Interviewer: The target is a bAvd-like domain-containing protein from Gammaproteobacteria, with this sequence: MSRQYRDAIISSEQMQIIKKFDTVVNYIYPIMQNAPRVHAVLRDKIINALFEQVDLFIKAGKSGQKSKLYLCDAGLANLRYLIRFATKSAQKIFTPRQHAVALTRISECGSMLNSWINKSK

The starting antibody Fv, with its heavy chain (HC) and light chain (LC) each numbered sequentially, is: VH: QVQLVQSGAEVKKPGSSVKVSCKASGGTLRGYEISWVRQAPGQGLEWMGGIIPSFGVRNYAQKFQGRVTITADESTSTAYMELSSLRSEDTAVYYCARMDLLIDSEDPFDVWGQGTMVTVSS VL: QSVLTQPPSVSGAPGQRVTISCTGGNSNIGASNEVHWYQQLPGAAPKLLIYGNDERASGVPDRFSGSQSGTSASLAITGLQADDEADYYCQSISSDGTTFFFGGGTQLTVL

Modelled complex:
Amino acid sequence: MSRQYRDAIISSEQMQIIKKFDTVVNYIYPIMQNAPRVHAVLRDKIINALFEQVDLFIKAGKSGQKSKLYLCDAGLANLRYLIRFATKSAQKIFTPRQHAVALTRISECGSMLNSWINKSK
Amino acid sequence: QVQLVQSGAEVKKPGSSVKVSCKASGGTLRGYEISWVRQAPGQGLEWMGGIIPSFGVRNYAQKFQGRVTITADESTSTAYMELSSLRSEDTAVYYCARMDLLIDSEDPFDVWGQGTMVTVSS
Amino acid sequence: QSVLTQPPSVSGAPGQRVTISCTGGNSNIGASNEVHWYQQLPGAAPKLLIYGNDERASGVPDRFSGSQSGTSASLAITGLQADDEADYYCQSISSDGTTFFFGGGTQLTVL
Repeated sequence: MSRQYRDAIISSEQMQIIKKFDTVVNYIYPIMQNAPRVHAVLRDKIINALFEQVDLFIKAGKSGQKSKLYLCDAGLANLRYLIRFATKSAQKIFTPRQHAVALTRISECGSMLNSWINKSK
Repeated sequence: QVQLVQSGAEVKKPGSSVKVSCKASGGTLRGYEISWVRQAPGQGLEWMGGIIPSFGVRNYAQKFQGRVTITADESTSTAYMELSSLRSEDTAVYYCARMDLLIDSEDPFDVWGQGTMVTVSS
Repeated sequence: QSVLTQPPSVSGAPGQRVTISCTGGNSNIGASNEVHWYQQLPGAAPKLLIYGNDERASGVPDRFSGSQSGTSASLAITGLQADDEADYYCQSISSDGTTFFFGGGTQLTVL
């Protein structure tokens, strides 16, 4: 299936944000795969939050409702919390550098989401 | 495009310190990591350390831990590397290099400064 | 000793193909650790050629290509030109994402 076909199915704003959010998933997912077994619950919650975020972006684009965009923003805030918790000295799943890189990529998605919210007014 | 412009060549005595600057001309340090890489005459590239200025996160190669200090000033878009207790073995060209943290890849050095020659001799 | 091992030199005739290998010592090259390649022309700063194992940097001709398999990565240069004569470095990151490693470098000579 060609790339152009998949792009035609997804709205321009959700396509752009999902493409950028892929960089967040691609960075965090391998780190979670190497997390110690004692942190399996936290690992699974982070992995679920990553893919649930994609679902939120799709639903926002399909519905066209501004309320769905605010749910996307809440999802990003939840990811920031989970990653910060996973970085703390007791967990040490993320190094400080990995935390900074992840937050940088999430912040870019947040900026794109804010632009999308402003356009939907 | 963004250029990394480094401070000029330096001649230093053993035991002293050197501080090299690296200014991101036409750009910002937000969203980037700045690393320092040195190259002794006829030798390969050696990573010394780096900084993510927006978070104040610093990492140093073990070989330089305790002798190198890397800082940044976001308001001037400038990073600094200070190497103390200089020895003749520290004679090298010192490069700064930028990593775009938003690229879907694991941190290539996409922009390099022109290099700063530091000569350590008595 | 470098964590990433490269041959110290390779050579080839104009128009030929050469490859430069980069081998990780302790799984520094693998599914989660990407390899980047740099060209350093005589007297110049390094320049990014290949990132993410196989993606060409802007302006790099398609006769430069990268690949990765297991604990090894390779840079291939086809249609060799005199201007390709340079030092080539591979680079990777530690598994905890904090330390960067360069290979020892490979001097390419075009005969």

Designer: All the structures and effects discussed here are a model's predictions, plausible but unverified by measurement.

Interviewer: The first variant has proline in place of HC Asp104, in CDR-H3. The aspartate rests against target Thr23 and Asn26 and hydrogen-bonds to the latter. Does the edit tend to improve or spoil binding?

Designer: It tends to spoil predicted binding, so the starting sequence remains the working design. Proline still meets Thr23 but loses Asn26. Its ring cannot replace the side-chain hydrogen bond, which probably hurts when nothing is gained in return.

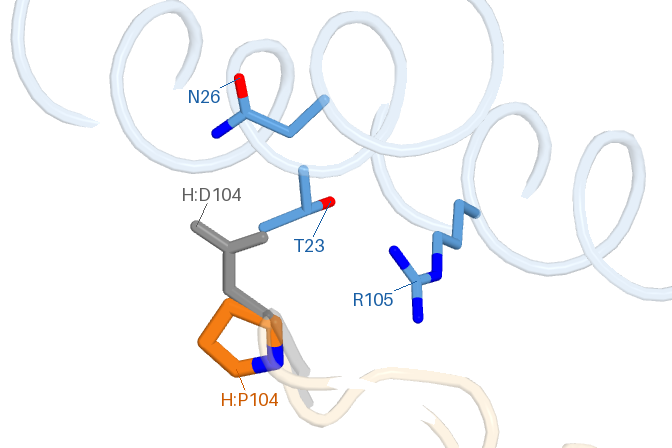
Proline replaces HC Asp104 near target Thr23, Asn26 and Arg105, with the old side chain gray, the new one orange and target residues blue. Only one of the repeated predictions is pictured each time, with dashes for its possible hydrogen bonds; the discussion ignores those that don't recur across predictions.

Interviewer: HC Leu102, in the same loop, lies against Thr104, Arg105 and Glu108 on a target helix. Does serine in its place leave binding unchanged?

Designer: Yes, about unchanged in the prediction, and the edit is not kept. Serine touches only Glu108, and LC Asp96 loses a backbone hydrogen bond to target Thr95. The contacts don't explain why these losses cost so little.

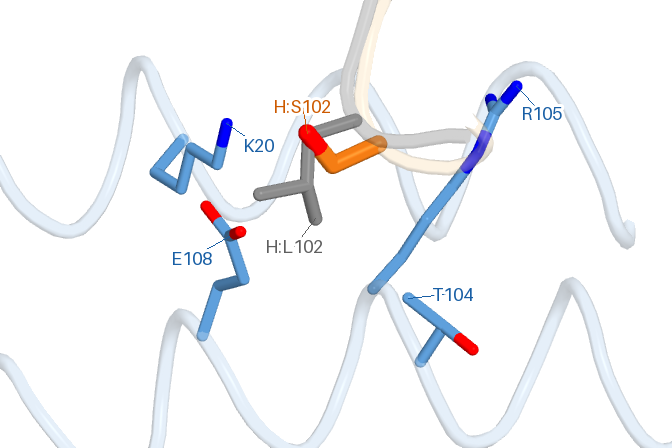
Serine replaces HC Leu102, shown with target Thr104, Arg105 and Glu108.

Interviewer: Next come leucine in place of HC Phe55, tyrosine in place of HC Leu101 and valine in place of LC Ile93. Phe55, in CDR-H2, covers target Ala100 and Leu103. Leu101 sits against target Thr104 and makes a backbone hydrogen bond to Arg105, while Ile93 only grazes target Arg97. Does affinity improve?

Designer: No, predicted affinity drops sharply, and the variant is set aside. No reliable bound arrangement emerges. Shrinking one hydrophobic contact while enlarging another may upset the fit along the helix, but no single edit can be blamed.

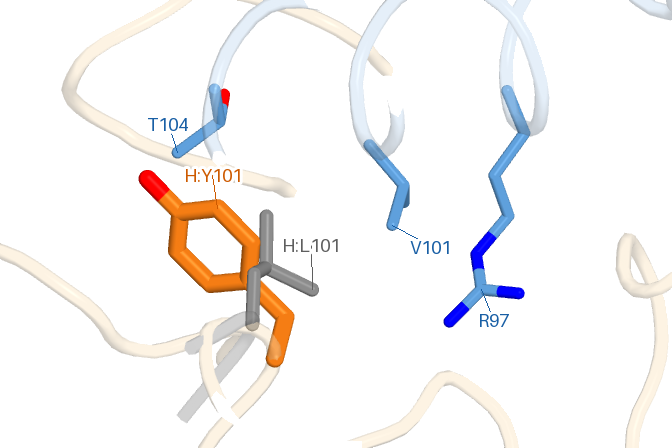
Tyrosine replaces HC Leu101, shown with target Arg97, Val101 and Thr104.

Interviewer: Take asparagine in place of HC Gly31, a CDR-H1 residue that just brushes target Thr104. Is that better, worse or a tie?

Designer: Better, as modelled, and it becomes the working design. Asparagine settles against Thr104. Glycine has no side chain, so the gain plausibly comes from filling that space with a modest polar group suited to a threonine neighbor.

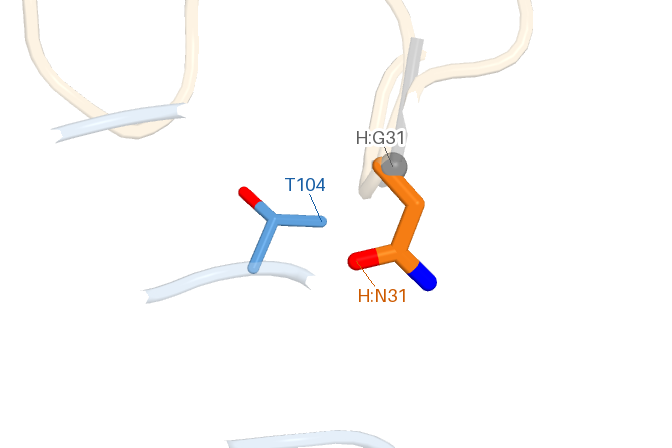
Asparagine replaces HC Gly31 beside target Thr104.

Interviewer: HC Ile103, in CDR-H3, makes a backbone hydrogen bond to target Arg105. With alanine in its place, is binding tightened or loosened?

Designer: Seemingly neither, in the prediction, so the working design stays as it is. Alanine keeps the hydrogen bond, which suggests that the main chain does the work here and the branched side chain is dispensable.

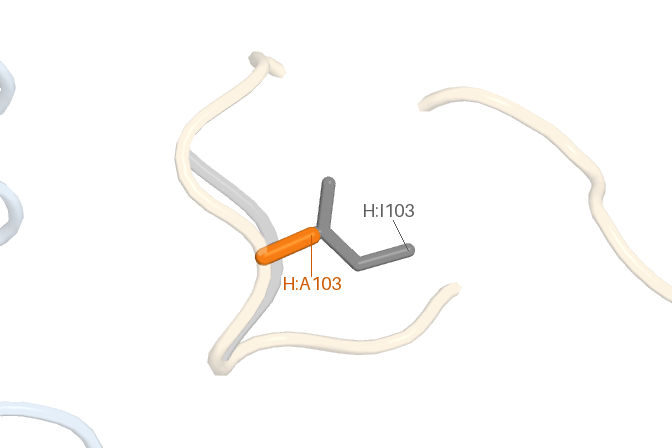
Alanine replaces HC Ile103, with no target residue close enough to be drawn.

Interviewer: Now histidine in place of HC Ile52, with tyrosines in place of HC Leu101 and Leu102. Ile52, in CDR-H2, contacts target Ala100, and the leucines together cover target Thr104, Arg105 and Glu108. Does this tend to improve or spoil binding?

Designer: It is predicted to spoil it badly, and none of it is kept. The model cannot place the antibody with confidence. Three aromatic rings may be too bulky where aliphatic side chains lie against the helix.

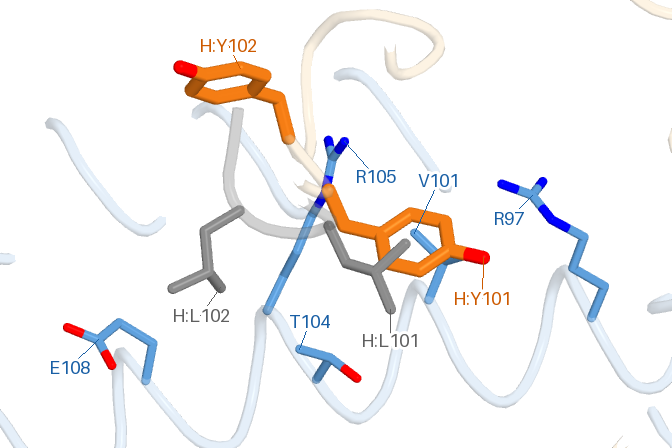
Tyrosines replace HC Leu101 and Leu102 near target Val101, Thr104, Arg105 and Glu108, with the variant laid onto the earlier design's pose.

Interviewer: Consider asparagine in place of HC Glu33, tyrosine in place of HC Ile52 and glutamate in place of HC Ile103. Glu33, in CDR-H1, lies against target Arg97 and forms a salt bridge with it. Ile52 meets target Ala100, and Ile103 has its backbone bond to target Arg105. Is binding unchanged?

Designer: No, computed binding goes far down, and the variant is dropped. It has no dependable docking position. Neutral asparagine cannot form the salt bridge, and tyrosine may crowd Ala100, though the glutamate could also contribute.

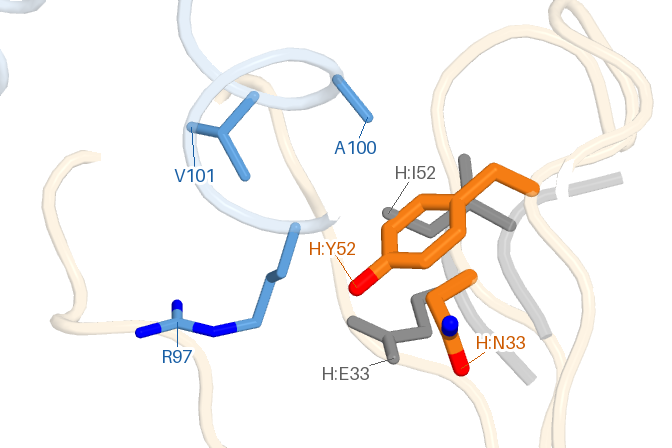
Tyrosine replaces HC Ile52 and asparagine replaces HC Glu33, shown with target Arg97, Ala100 and Val101.

Interviewer: Alanine in place of HC Ile103 returns, with proline in place of HC Glu106 and asparagine in place of LC Ser32. Ile103 bonds to target Arg105 through its backbone. Neither Glu106, in CDR-H3, nor Ser32, in CDR-L1, has a lasting target contact. Does affinity improve?

Designer: Yes, predicted affinity improves, and all three edits join Asn31 in the working design. Pro106 nestles against target Tyr27 and Val101 and makes a backbone hydrogen bond to Arg97. Ala103 keeps its bond, and LC Asn32 has no consistent target contact. Elsewhere, LC Asp96 gains packing against target Thr95, while HC Asp104 lets go of target Thr23 and Asn26, so those contacts appear replaceable.

Proline's nonpolar ring suits a tyrosine and a valine, and it may also stiffen the loop. Since the alanine alone made little difference, proline is the likeliest contributor, but no variant isolates it.

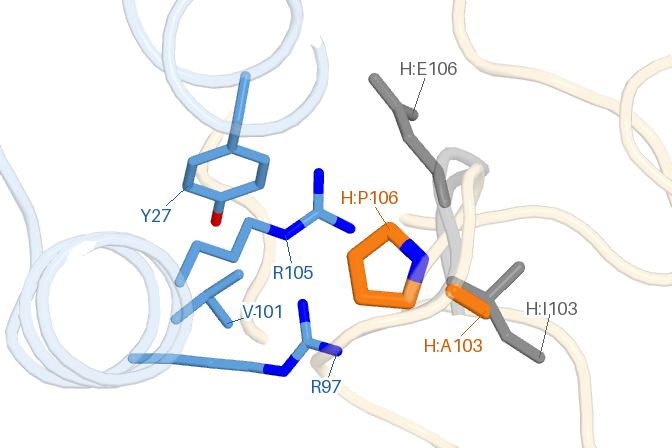
Proline replaces HC Glu106 and alanine replaces HC Ile103, shown with target Tyr27, Arg97, Val101 and Arg105.

Interviewer: Next are histidine in place of HC Ile52, leucine in place of HC Val57 and tyrosine in place of HC Leu101. Ile52 now touches target Arg97 and Ala100, Val57 touches target Pro96 and Arg97, and Leu101 holds target Thr104 and Arg105. Better, worse or a tie?

Designer: Far worse in the model, so the working design stands. No trustworthy complex is predicted. Every edit adds bulk at an existing contact, so crowding is a reasonable guess.

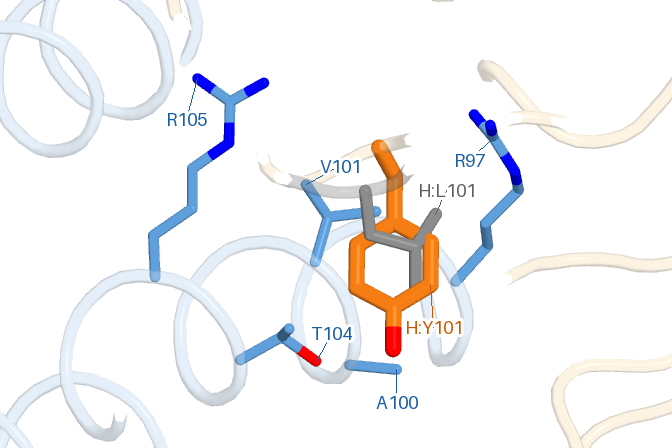
Tyrosine replaces HC Leu101 near target Val101, Thr104 and Arg105, with the variant laid onto the earlier design's pose.

Interviewer: What about isoleucines in place of HC Phe55 and Leu101, and valine in place of HC Leu102? The phenylalanine covers target Ala100 and Leu103, and the leucines cover target Thr104, Arg105 and Glu108. Is binding tightened or loosened?

Designer: Greatly loosened, by the look of the prediction, and the edits are discarded. The antibody's placement becomes uncertain. All three replacements are hydrophobic, but they branch next to the backbone and two are smaller, so shape probably matters as well as hydrophobicity.

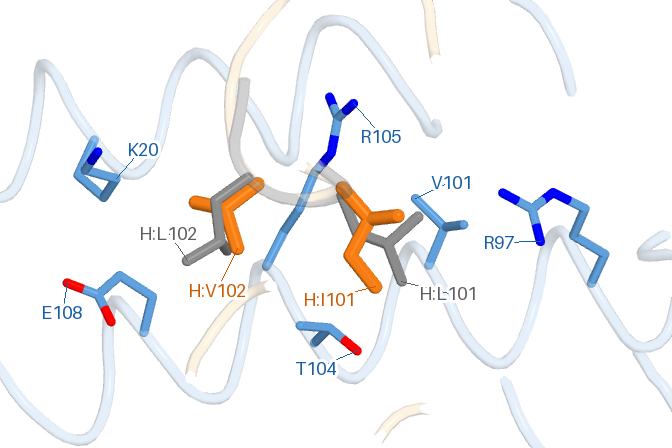
Valine replaces HC Leu102 and isoleucine replaces HC Leu101, shown with target Val101, Thr104, Arg105 and Glu108.

Interviewer: LC Ser95, in CDR-L3, makes only glancing contact with target Gln98. Does proline in its place tend to improve or spoil binding?

Designer: It seems to do neither in the model, and serine stays. Proline skims Gln98 just as lightly. The loop apparently tolerates the ring, which finds nothing new to grip.

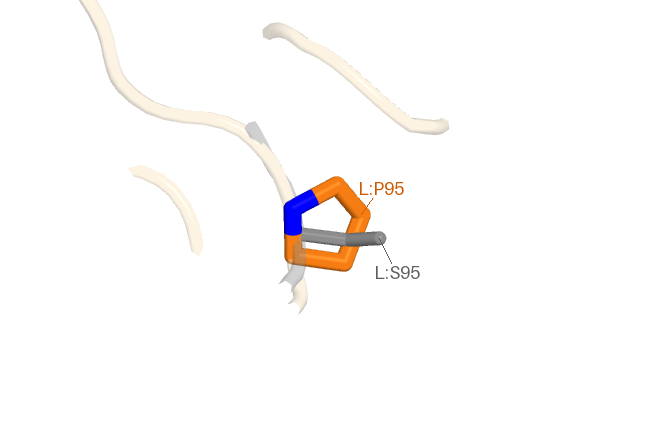
Proline replaces LC Ser95, with no target residue close enough to be drawn.

Interviewer: Now phenylalanine in place of HC Leu101, asparagine in place of LC Gly97 and serine in place of LC Thr98. Leu101 contacts target Thr104 and Arg105. In CDR-L3, Gly97 makes a backbone hydrogen bond to target Arg97, and Thr98 leans on Thr95 in a target loop. Is binding unchanged?

Designer: No, predicted binding falls steeply, and nothing is carried forward. The model settles on no convincing complex, as with every variant that replaces Leu101, though that edit never comes alone. Giving Gly97 a side chain could also hinder the backbone's close approach.

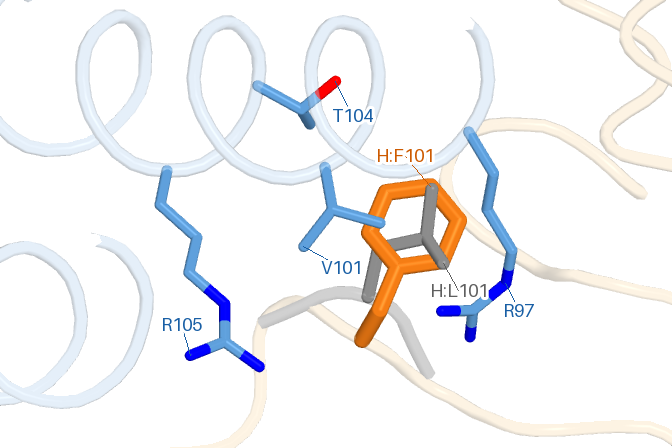
Phenylalanine replaces HC Leu101, shown with target Arg97, Val101, Thr104 and Arg105.

Interviewer: Take arginine in place of HC Asn31, with leucines in place of HC Phe55 and LC Phe100. Asn31 meets target Thr104, Phe55 covers target Ala100 and Leu103, and Phe100, in CDR-L3, lies against target Arg97. Does affinity improve?

Designer: No, expected affinity drops a long way, and the working design is retained. The antibody shifts on the target. Leu55 still reaches Ala100 and Leu103, but Arg31 comes close to the like-charged target Lys20, and LC Leu100 has no stable contact. HC Glu33, Ile52 and Val57 also lose packing against target Arg97, Ala100 and Pro96, respectively. Charge repulsion and the missing aromatic face beside Arg97 are both plausible causes.

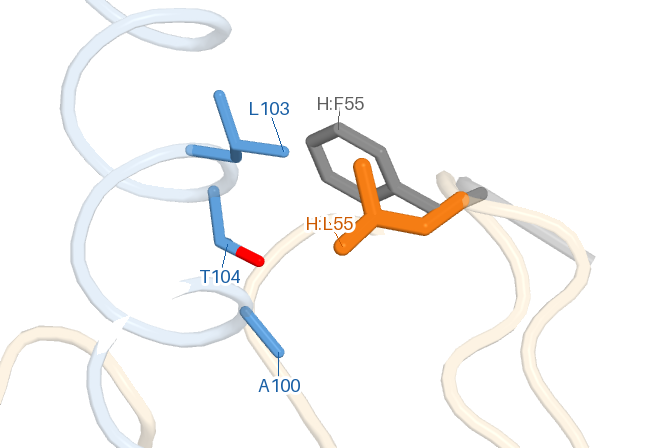
Leucine replaces HC Phe55 near target Ala100, Leu103 and Thr104, with the old binder laid onto the new pose.

Interviewer: LC Thr98 rests on target Thr95. Is tyrosine in its place better, worse or a tie?

Designer: Worse, as computed, so threonine stays. Tyrosine still touches Thr95, but nearby LC Asp96 loses its packing there and its backbone hydrogen bonds to target Thr95 and Gln98. The large ring probably nudges the loop out of position.

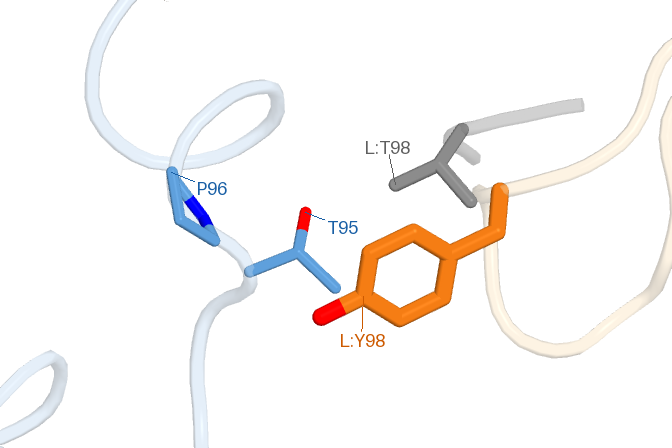
Tyrosine replaces LC Thr98 beside target Thr95 and Pro96.

Interviewer: Which design comes out best overall?

Designer: The one with HC Asn31, Ala103 and Pro106 and LC Asn32. It is predicted to bind far better than the start, with a confidently modelled interface. Its sequence is: VH: QVQLVQSGAEVKKPGSSVKVSCKASGGTLRNYEISWVRQAPGQGLEWMGGIIPSFGVRNYAQKFQGRVTITADESTSTAYMELSSLRSEDTAVYYCARMDLLADSPDPFDVWGQGTMVTVSS VL: QSVLTQPPSVSGAPGQRVTISCTGGNSNIGANNEVHWYQQLPGAAPKLLIYGNDERASGVPDRFSGSQSGTSASLAITGLQADDEADYYCQSISSDGTTFFFGGGTQLTVL

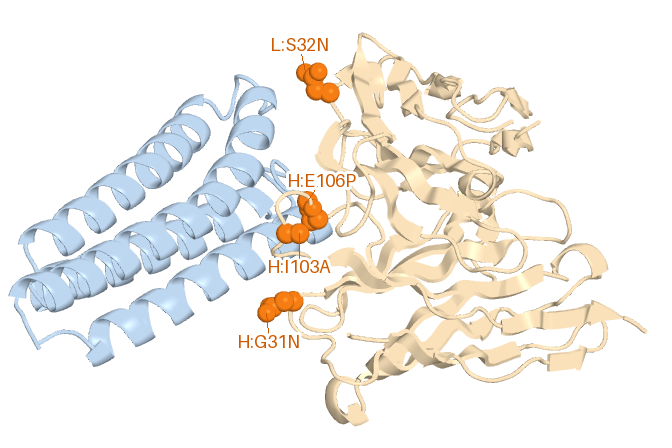
The whole final complex has the target pale blue, the binder pale orange and side chains that differ from the start as orange spheres.

Interviewer: What does this target want from a binder?

Designer: The predictions favor a close fit along target Thr95 to Glu108, centered on Arg97. That arginine takes salt bridges from the acidic HC Glu33 and Asp107, aromatic packing from LC Phe100, and backbone hydrogen bonds from HC Pro106 and LC Gly97. Hydrophobic HC Ile52, Phe55, Val57 and Leu101 cover the helix beside it, although evidence for their exact shapes comes only from combined edits.

They also favor a modest polar side chain at HC 31, probably proline at HC 106 against target Tyr27 and Val101, and a compact residue at LC 98 that preserves the bonds of LC Asp96. Serine at HC 102, alanine at HC 103 and proline at LC 95 are each tolerated. The likely things to avoid are extra bulk at HC 52, HC 101 or LC 98, a positive charge near target Lys20, and stripping Arg97 of its acidic or aromatic partners.